# Designing a minibinder against arsenate reductase

The target is arsenate reductase from Bacteroidota, possibly a single domain of it: MMGEIATSNRALILFYNPNSIIGKQVLAYAKAEGYAVRDVDILKTPFTGTQLEELADKLHLKIDGLVNKEHPDFKTHFEYSTFSDDDWIKIMRKNPHLIKEPIVLLGDKTIHVNTPSDILKL

The starting binder is: SLEGMSPEQKAAHLEYMTNGAIEIFLDHLESLINRLAAAEAAKGAGSPEAKELRRKIAITQRFIRRNMTQAPVRPELLARFARLVRRLQ

Modelled complex:
Amino acid sequence: MMGEIATSNRALILFYNPNSIIGKQVLAYAKAEGYAVRDVDILKTPFTGTQLEELADKLHLKIDGLVNKEHPDFKTHFEYSTFSDDDWIKIMRKNPHLIKEPIVLLGDKTIHVNTPSDILKL
Amino acid sequence: SLEGMSPEQKAAHLEYMTNGAIEIFLDHLESLINRLAAAEAAKGAGSPEAKELRRKIAITQRFIRRNMTQAPVRPELLARFARLVRRLQ
Repeated sequence: MMGEIATSNRALILFYNPNSIIGKQVLAYAKAEGYAVRDVDILKTPFTGTQLEELADKLHLKIDGLVNKEHPDFKTHFEYSTFSDDDWIKIMRKNPHLIKEPIVLLGDKTIHVNTPSDILKL
Repeated sequence: SLEGMSPEQKAAHLEYMTNGAIEIFLDHLESLINRLAAAEAAKGAGSPEAKELRRKIAITQRFIRRNMTQAPVRPELLARFARLVRRLQ
């Protein structure tokens, strides 16, 4: 991940919180479908600022679109805030549990997975 | 995620999040204060840029104070906040 996320049509990259049920479901589904899965624990392997910018671009989002704004910690501490892109990156790098996950990359496709069936969008 | 934390774990988590948030907002406040000083020097205190920066500063101070009600705040962050507020006077 040296500032760019390497992708392949034969390998599925999964960024997730391994404590989340939907992340585990996506991992299981991808393996059952025969993908070579590269799973990344976003709490243990923090994104760089460059990686966050790349993901936002691939998802067609502004940088703050990567933040799970429904998270109780976000609502308690950051709700109604207006920040620069650099501030949002700082928030996410210091609080990786606030990053909206899972994020799945396959070939040139990148999606958020809100339900396990969202994998069908790949 | 599962929130099966003990009361002690919840208090520690809240304190950690509170102090982290305050630090981020203090960085933001300092940036706004520096930008306000530059805008006032270049365009005057009554300029639209200066007025907008003052509005953002007031909002940022409110978020800091809101977070301060949540959990104990590290003394160095309180001191930093006081220094930044003093620059606005």

All structures and outcomes here are model predictions, so experiments might show different effects on binding.

## The first helix and the surface around target His77

What happens when M17T+A21W goes into the binder's first helix?

The predicted effect is strongly negative. At the start, binder Met17 rests against target Asp73, His77 and His97, and binder Ala21 against target His77 and Phe78. The variant has no reliable bound position. Shortening the methionine and crowding in a tryptophan could each be responsible. The starting design remains the running best.

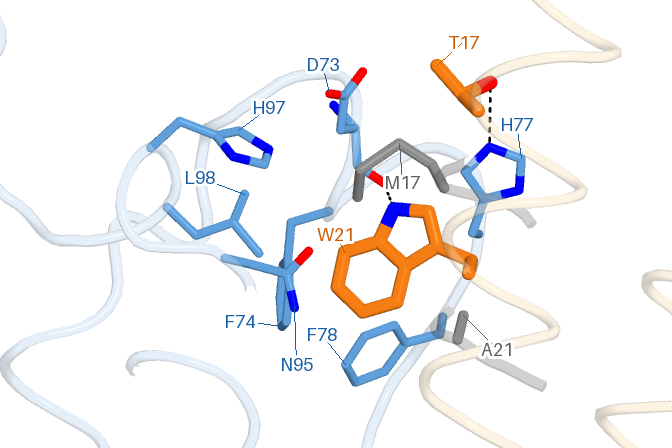
M17T+A21W is shown near target Asp73, His77, Phe78 and His97, with old side chains gray, new ones orange and target residues blue. In every panel, a dashed line is a polar contact in that particular model; some don't hold up in repeat predictions, and the text doesn't count them.

How does M17R+N67H, with a swap in each of two helices, fare?

It underperforms badly in silico and is dropped. Binder Asn67, on the second helix, originally hydrogen-bonds to the backbone and side chain of target His77. Histidine changes that geometry, while arginine puts a charge where binder Met17 was nonpolar. Either might explain why no convincing complex emerges.

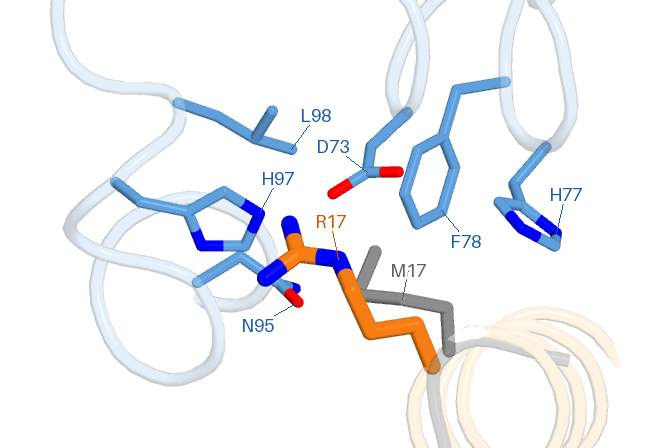
M17R is laid onto the earlier design's pose beside target Asp73, His77 and His97.

What does T18W+E23S do in the first helix?

This trial has a large negative predicted effect, and neither swap is kept. Binder Thr18 only grazes target His77, as binder Glu23 does target Lys94, yet the variant cannot be placed with confidence. Such light contacts explain little, although tryptophan may need more room than is available.

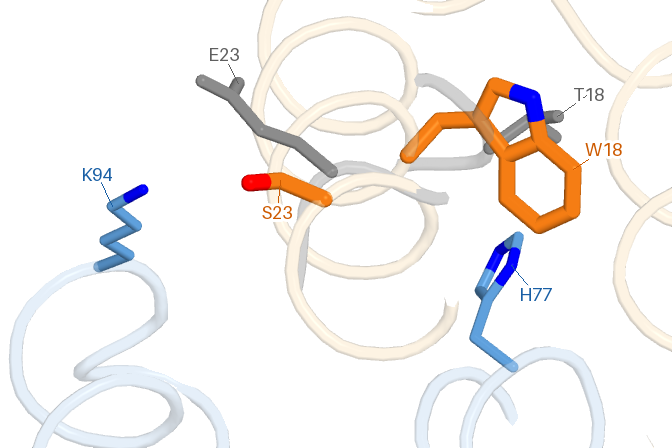
T18W+E23S appears with target His77 and Lys94.

And if the pair is L14T+T18H?

The variant falls far below the running best in silico. Binder Leu14, like Thr18, lies at the fringe of target His77, and again the bound arrangement becomes uncertain. Both replacements for Thr18 carry rings, which suggests crowding, but neither is tested alone.

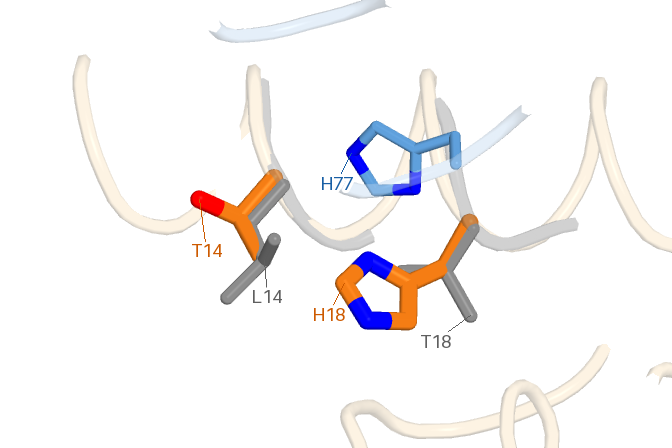
L14T+T18H is drawn beside target His77.

## Around the target loop from Tyr80 to Ser84

Farther along the first helix, what follows from D27Y+H28W?

The predicted effect is negative, so the starting design stays. Binder Tyr27 lies against target Lys90 but cannot form the salt bridge that aspartate made. Binder Trp28 preserves histidine's contact with target Phe83 and hydrogen bond to Asp87, and also reaches Thr82. The lost charge pairing is a plausible cost, though the swaps are not separated.

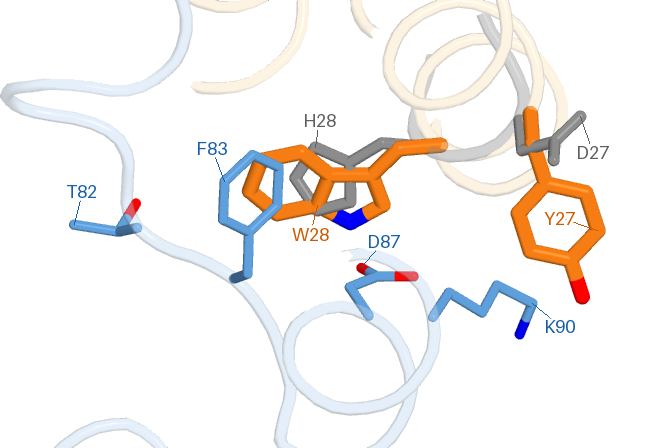
D27Y+H28W is shown with target Thr82, Phe83, Asp87 and Lys90.

How does the design respond to E23Q+F25D?

It underperforms by a wide margin in silico. Binder Phe25 had nestled against target Phe78, Ser81 and Phe83, and the variant finds no dependable placement. Burying a charged aspartate among aromatic rings is probably costly, though E23Q may contribute. Both swaps are discarded.

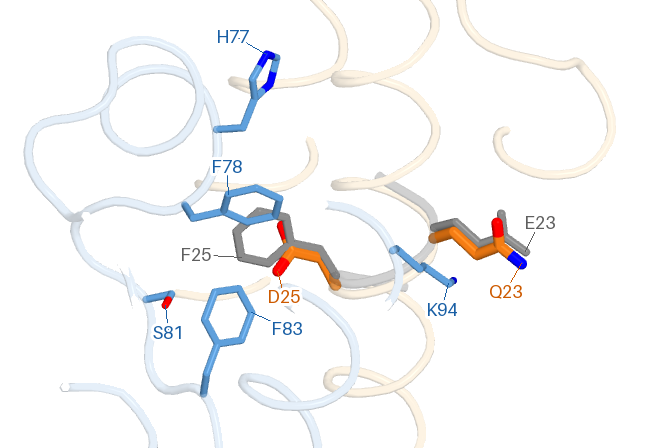
E23Q+F25D appears near target Phe78, Ser81, Phe83 and Lys94.

What about F25P+F63N, which replaces a phenylalanine in each helix?

The predicted effect is about neutral, and the running best stands. Binder Pro25 retains only the contact with target Phe83. Binder Asn63 exchanges packing against target Tyr80 and Ser81 for hydrogen bonds to the Tyr80 backbone and to Ser81.

Elsewhere, binder Ile24 leaves target Phe78, while binder Ile59 meets target Thr82. Binder Tyr16 and His28 gain hydrogen bonds to the target backbone at Lys94 and Thr82, respectively. These gains may offset the lost packing and proline's tendency to disturb helices.

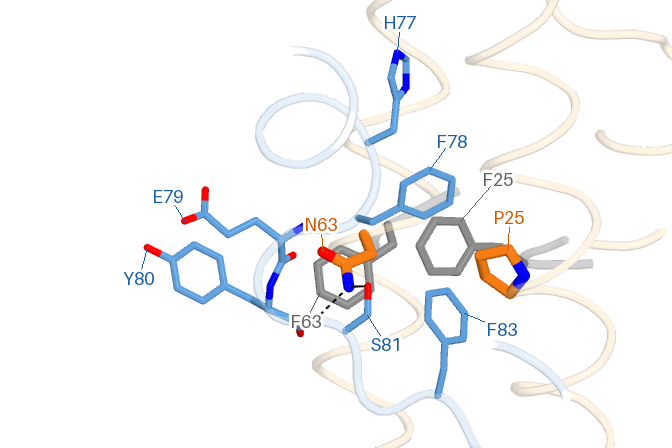
F25P+F63N is drawn with target Phe78, Tyr80, Ser81 and Phe83.

What comes of K51R+K56L in the second helix?

The pair outperforms the starting design in silico and becomes the running best. Neither lysine has a lasting contact with the target, nor does the new Arg51, and binder Leu56 just brushes target Thr82. Leucine generally favors helices, but the contacts do not account for the gain.

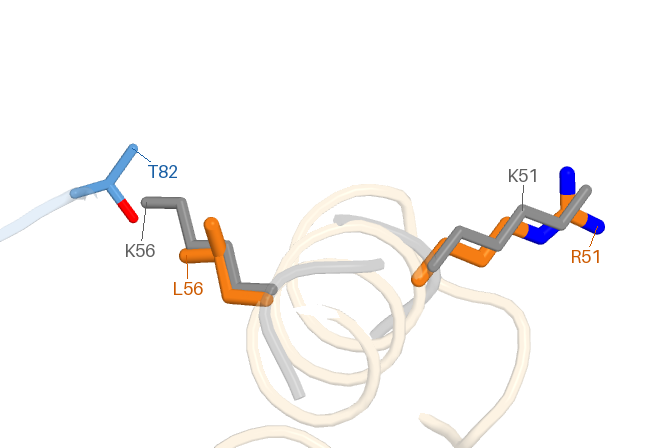
K51R+K56L is shown with target Thr82.

## The patch around target His77, Phe78 and Phe83

How does A21V fare on its own?

Its predicted effect is sharply negative, and alanine stays. Binder Ala21 sits against target His77 and Phe78, whereas the valine variant has no well-defined binding position. The space probably cannot take a branched side chain, and valine also suits a helix less well.

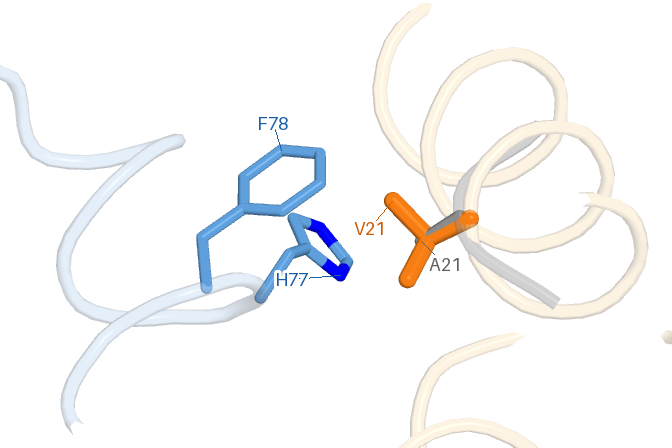
A21V appears beside target His77 and Phe78.

What is the result of F25M+F63A?

The predicted effect is positive, and both swaps join the running best. Binder Met25 keeps the packing against target Phe78 and Phe83 but gives up Ser81. Binder Phe63, which by now lies along target Glu79, Tyr80 and Ser81, becomes an alanine that only skims Ser81. Binder Ile24 also loses target Phe78.

Less contact can evidently accompany a better prediction. Flexible methionine may fit the aromatic patch more easily, or alanine may relieve crowding at the loop, but this trial cannot tell which.

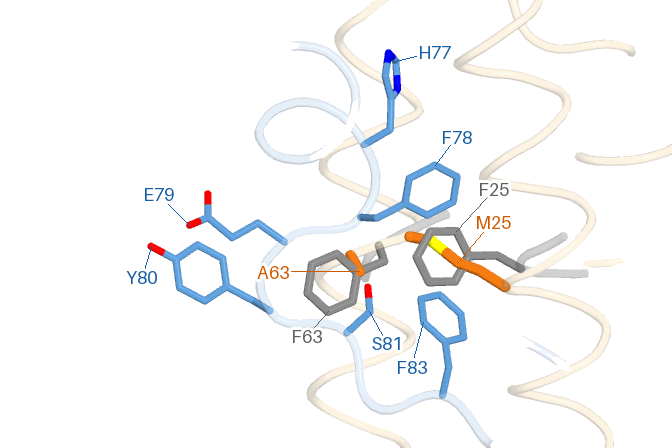
F25M+F63A is drawn near target Phe78, Tyr80, Ser81 and Phe83.

Where does M17F+N67K leave the design?

It lands far behind the running best in silico. With no trustworthy complex to inspect, the old contacts offer the only clues. A rigid ring may not fit where binder Met17 meets target Asp73, His77 and His97, and lysine is unlikely to reproduce binder Asn67's hydrogen bonds to target His77.

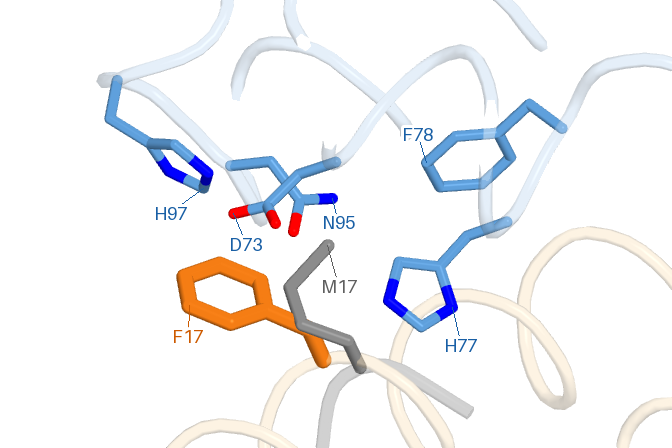
M17F is shown among target Asp73, His77, Asn95 and His97.

What does M17T+D27W bring?

A large negative predicted effect rules it out, and its placement on the target is unresolved. Threonine lacks the reach of binder Met17, and tryptophan removes the charge that pairs binder Asp27 with target Lys90. Either loss could matter.

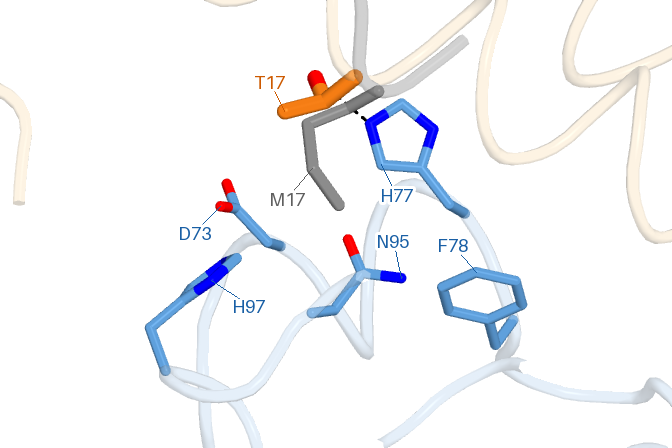
M17T appears with target Asp73, His77, Asn95 and His97.

## The charged edge at target Asp87 and Lys90

What happens with the single swap H28R?

It outperforms the running best in silico and is carried forward. Binder His28 already touches target Phe83 and hydrogen-bonds to Asp87 and the Thr82 backbone. Arginine keeps the Phe83 contact and the backbone bond, adds a hydrogen bond to the Thr82 side chain, and forms a salt bridge with Asp87, lying against both residues. Binder Ile59 also gains contact with target Ser81. Arginine's length and broad, charged tip seem well suited to engaging the loop and the acid together.

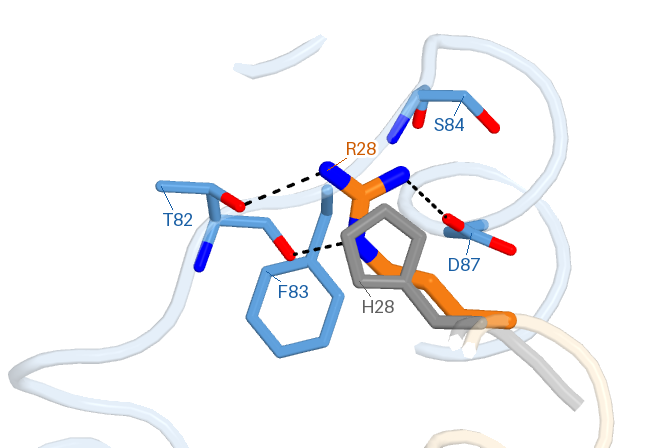
H28R is drawn with target Thr82, Phe83, Ser84 and Asp87.

How does I24W+R28K compare?

The predicted effect is negative, so neither swap stays. Binder Trp24 adds target Phe83 to isoleucine's contacts with Ile91 and Lys94. Binder Lys28 holds on to target Phe83 and the Asp87 salt bridge but lets go of Thr82.

Binder Thr60 picks up a hydrogen bond to that threonine, but binder Met17, Asp27 and Ile59 lose their links to target Asn95, Lys90 and Ser81, respectively. Lysine's narrower hydrogen-bonding reach or a shift caused by the bulky tryptophan could be responsible.

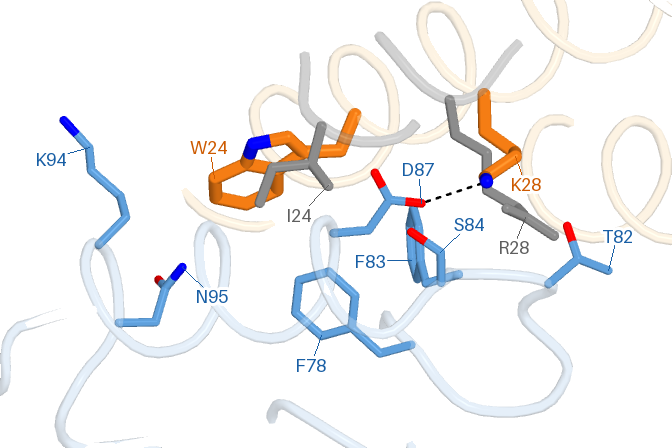
I24W+R28K is shown near target Thr82, Phe83, Asp87 and Lys94.

## The rim near target Thr76

What is the effect of Y16Q+R66W?

The variant roughly ties the running best in silico and is not adopted. On the first helix, Gln16 loses tyrosine's faint contact with target Lys94. On the second, Trp66 trades arginine's packing against target Tyr80 for a hydrogen bond to the Thr76 backbone. These changes may be minor or may cancel.

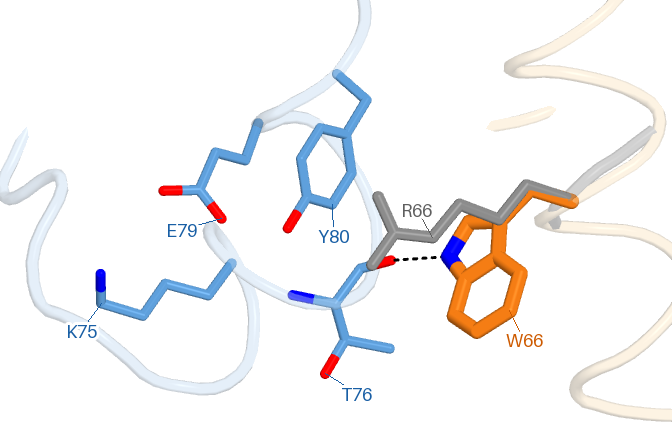
R66W appears beside target Lys75, Thr76, Glu79 and Tyr80.

And that of I33L+Q70E?

The prediction is essentially unchanged, and the running best stays. Binder position 33 makes no persistent target contact with either side chain. Binder Glu70 rests against target Thr76 as glutamine did, suggesting that their similar shape is enough here.

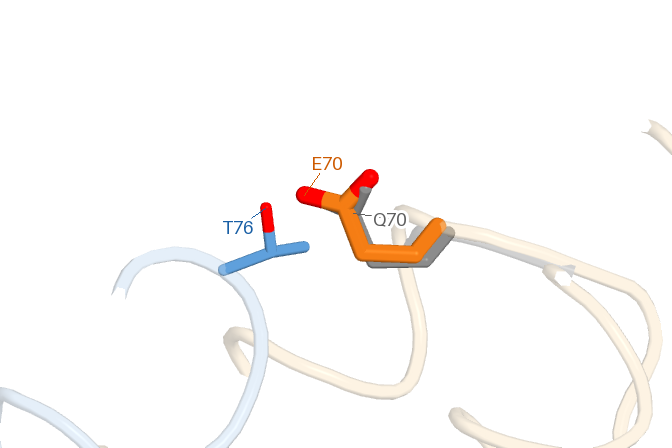
Q70E is drawn beside target Thr76.

## Along the binder's first helix

What does A21T do by itself?

It underperforms heavily in silico and is set aside. Binder Thr21 still meets target His77 and Phe78, but binder Met25 loses Phe78, and binder Arg28 loses its packing and side-chain hydrogen bond with target Thr82. A slightly larger, branched residue may wedge the surfaces apart. That reading also fits valine, and tryptophan in its paired trial.

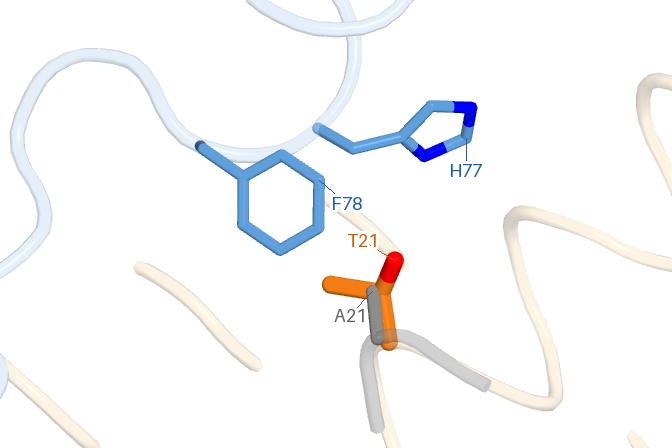
A21T is shown against target His77 and Phe78.

How does M17Q fare alone?

The predicted effect is strongly negative, and methionine is retained. In the running best, binder Met17 touches target Asp73, His77, Asn95 and His97. Glutamine keeps only His77, and binder His13 stops packing against target Asp73. Since the two side chains are similar in length, polarity is the likely problem. A need for a long, flexible, nonpolar residue would also fit the paired trials with threonine, arginine and phenylalanine.

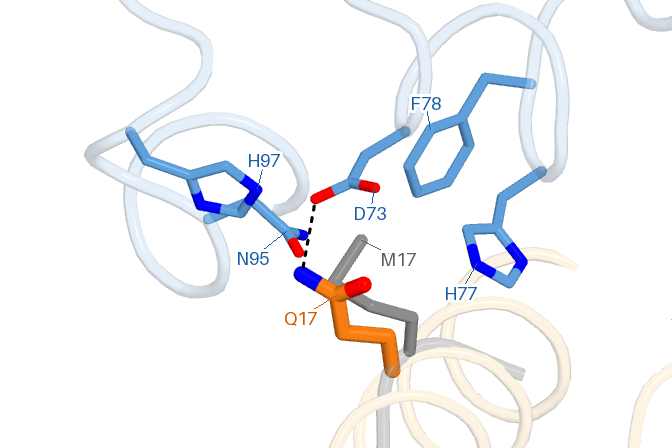
M17Q appears among target Asp73, His77, Asn95 and His97.

What follows from R35K?

There is no appreciable predicted effect, and the swap is not kept. Neither side chain at binder position 35 steadily engages the target, and both are positive, so there is probably little for the interface to respond to.

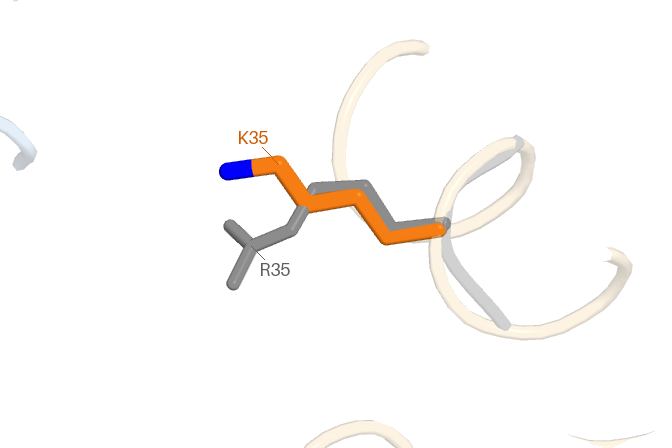
R35K is shown with no target residue close enough to draw.

## The whole interface

The overall best design carries F25M+H28R+K51R+K56L+F63A. It far outperforms the start in silico, and its interface is predicted with confidence.

Its sequence is: SLEGMSPEQKAAHLEYMTNGAIEIMLDRLESLINRLAAAEAAKGAGSPEARELRRLIAITQRAIRRNMTQAPVRPELLARFARLVRRLQ

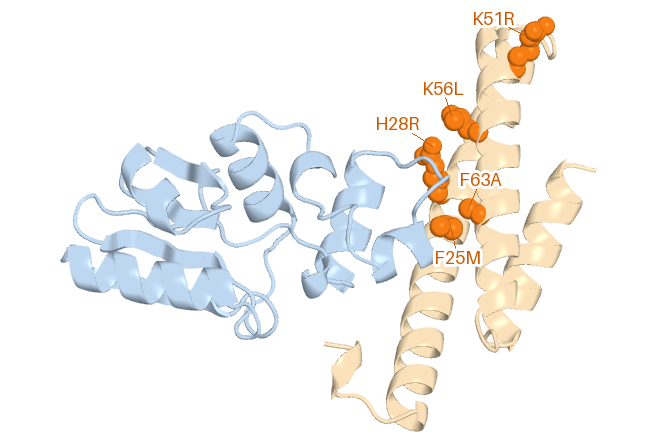
The final complex shows the target in pale blue and the binder in pale orange, with side chains that differ from the start as orange spheres.

The predictions favor a first helix with flexible, nonpolar Met17 beside target His77 and His97, and tiny Ala21 against target His77 and Phe78. They also favor Arg28, which spans target Thr82, Phe83 and Asp87. Single swaps support all three choices.

Other preferences rest on modelled contacts and paired swaps. Hydrophobic binder Met25 covers target Phe78 and Phe83, binder Ile24 meets target Ile91 and Lys94, and acidic binder Asp27 pairs with target Lys90. Binder His13 and Asn67 supply hydrogen bonds to target Asp73 and His77, respectively. On the second helix, nonpolar Leu56, Ile59 and Ala63 line the target loop at Ser81 and Thr82, while binder positions 66 and 70 appear more tolerant.

The predictions argue against enlarging binder Ala21 or making position 17 polar. More tentatively, they disfavor rings at binder position 18, a negative charge at 25, and replacing Asp27 or Asn67.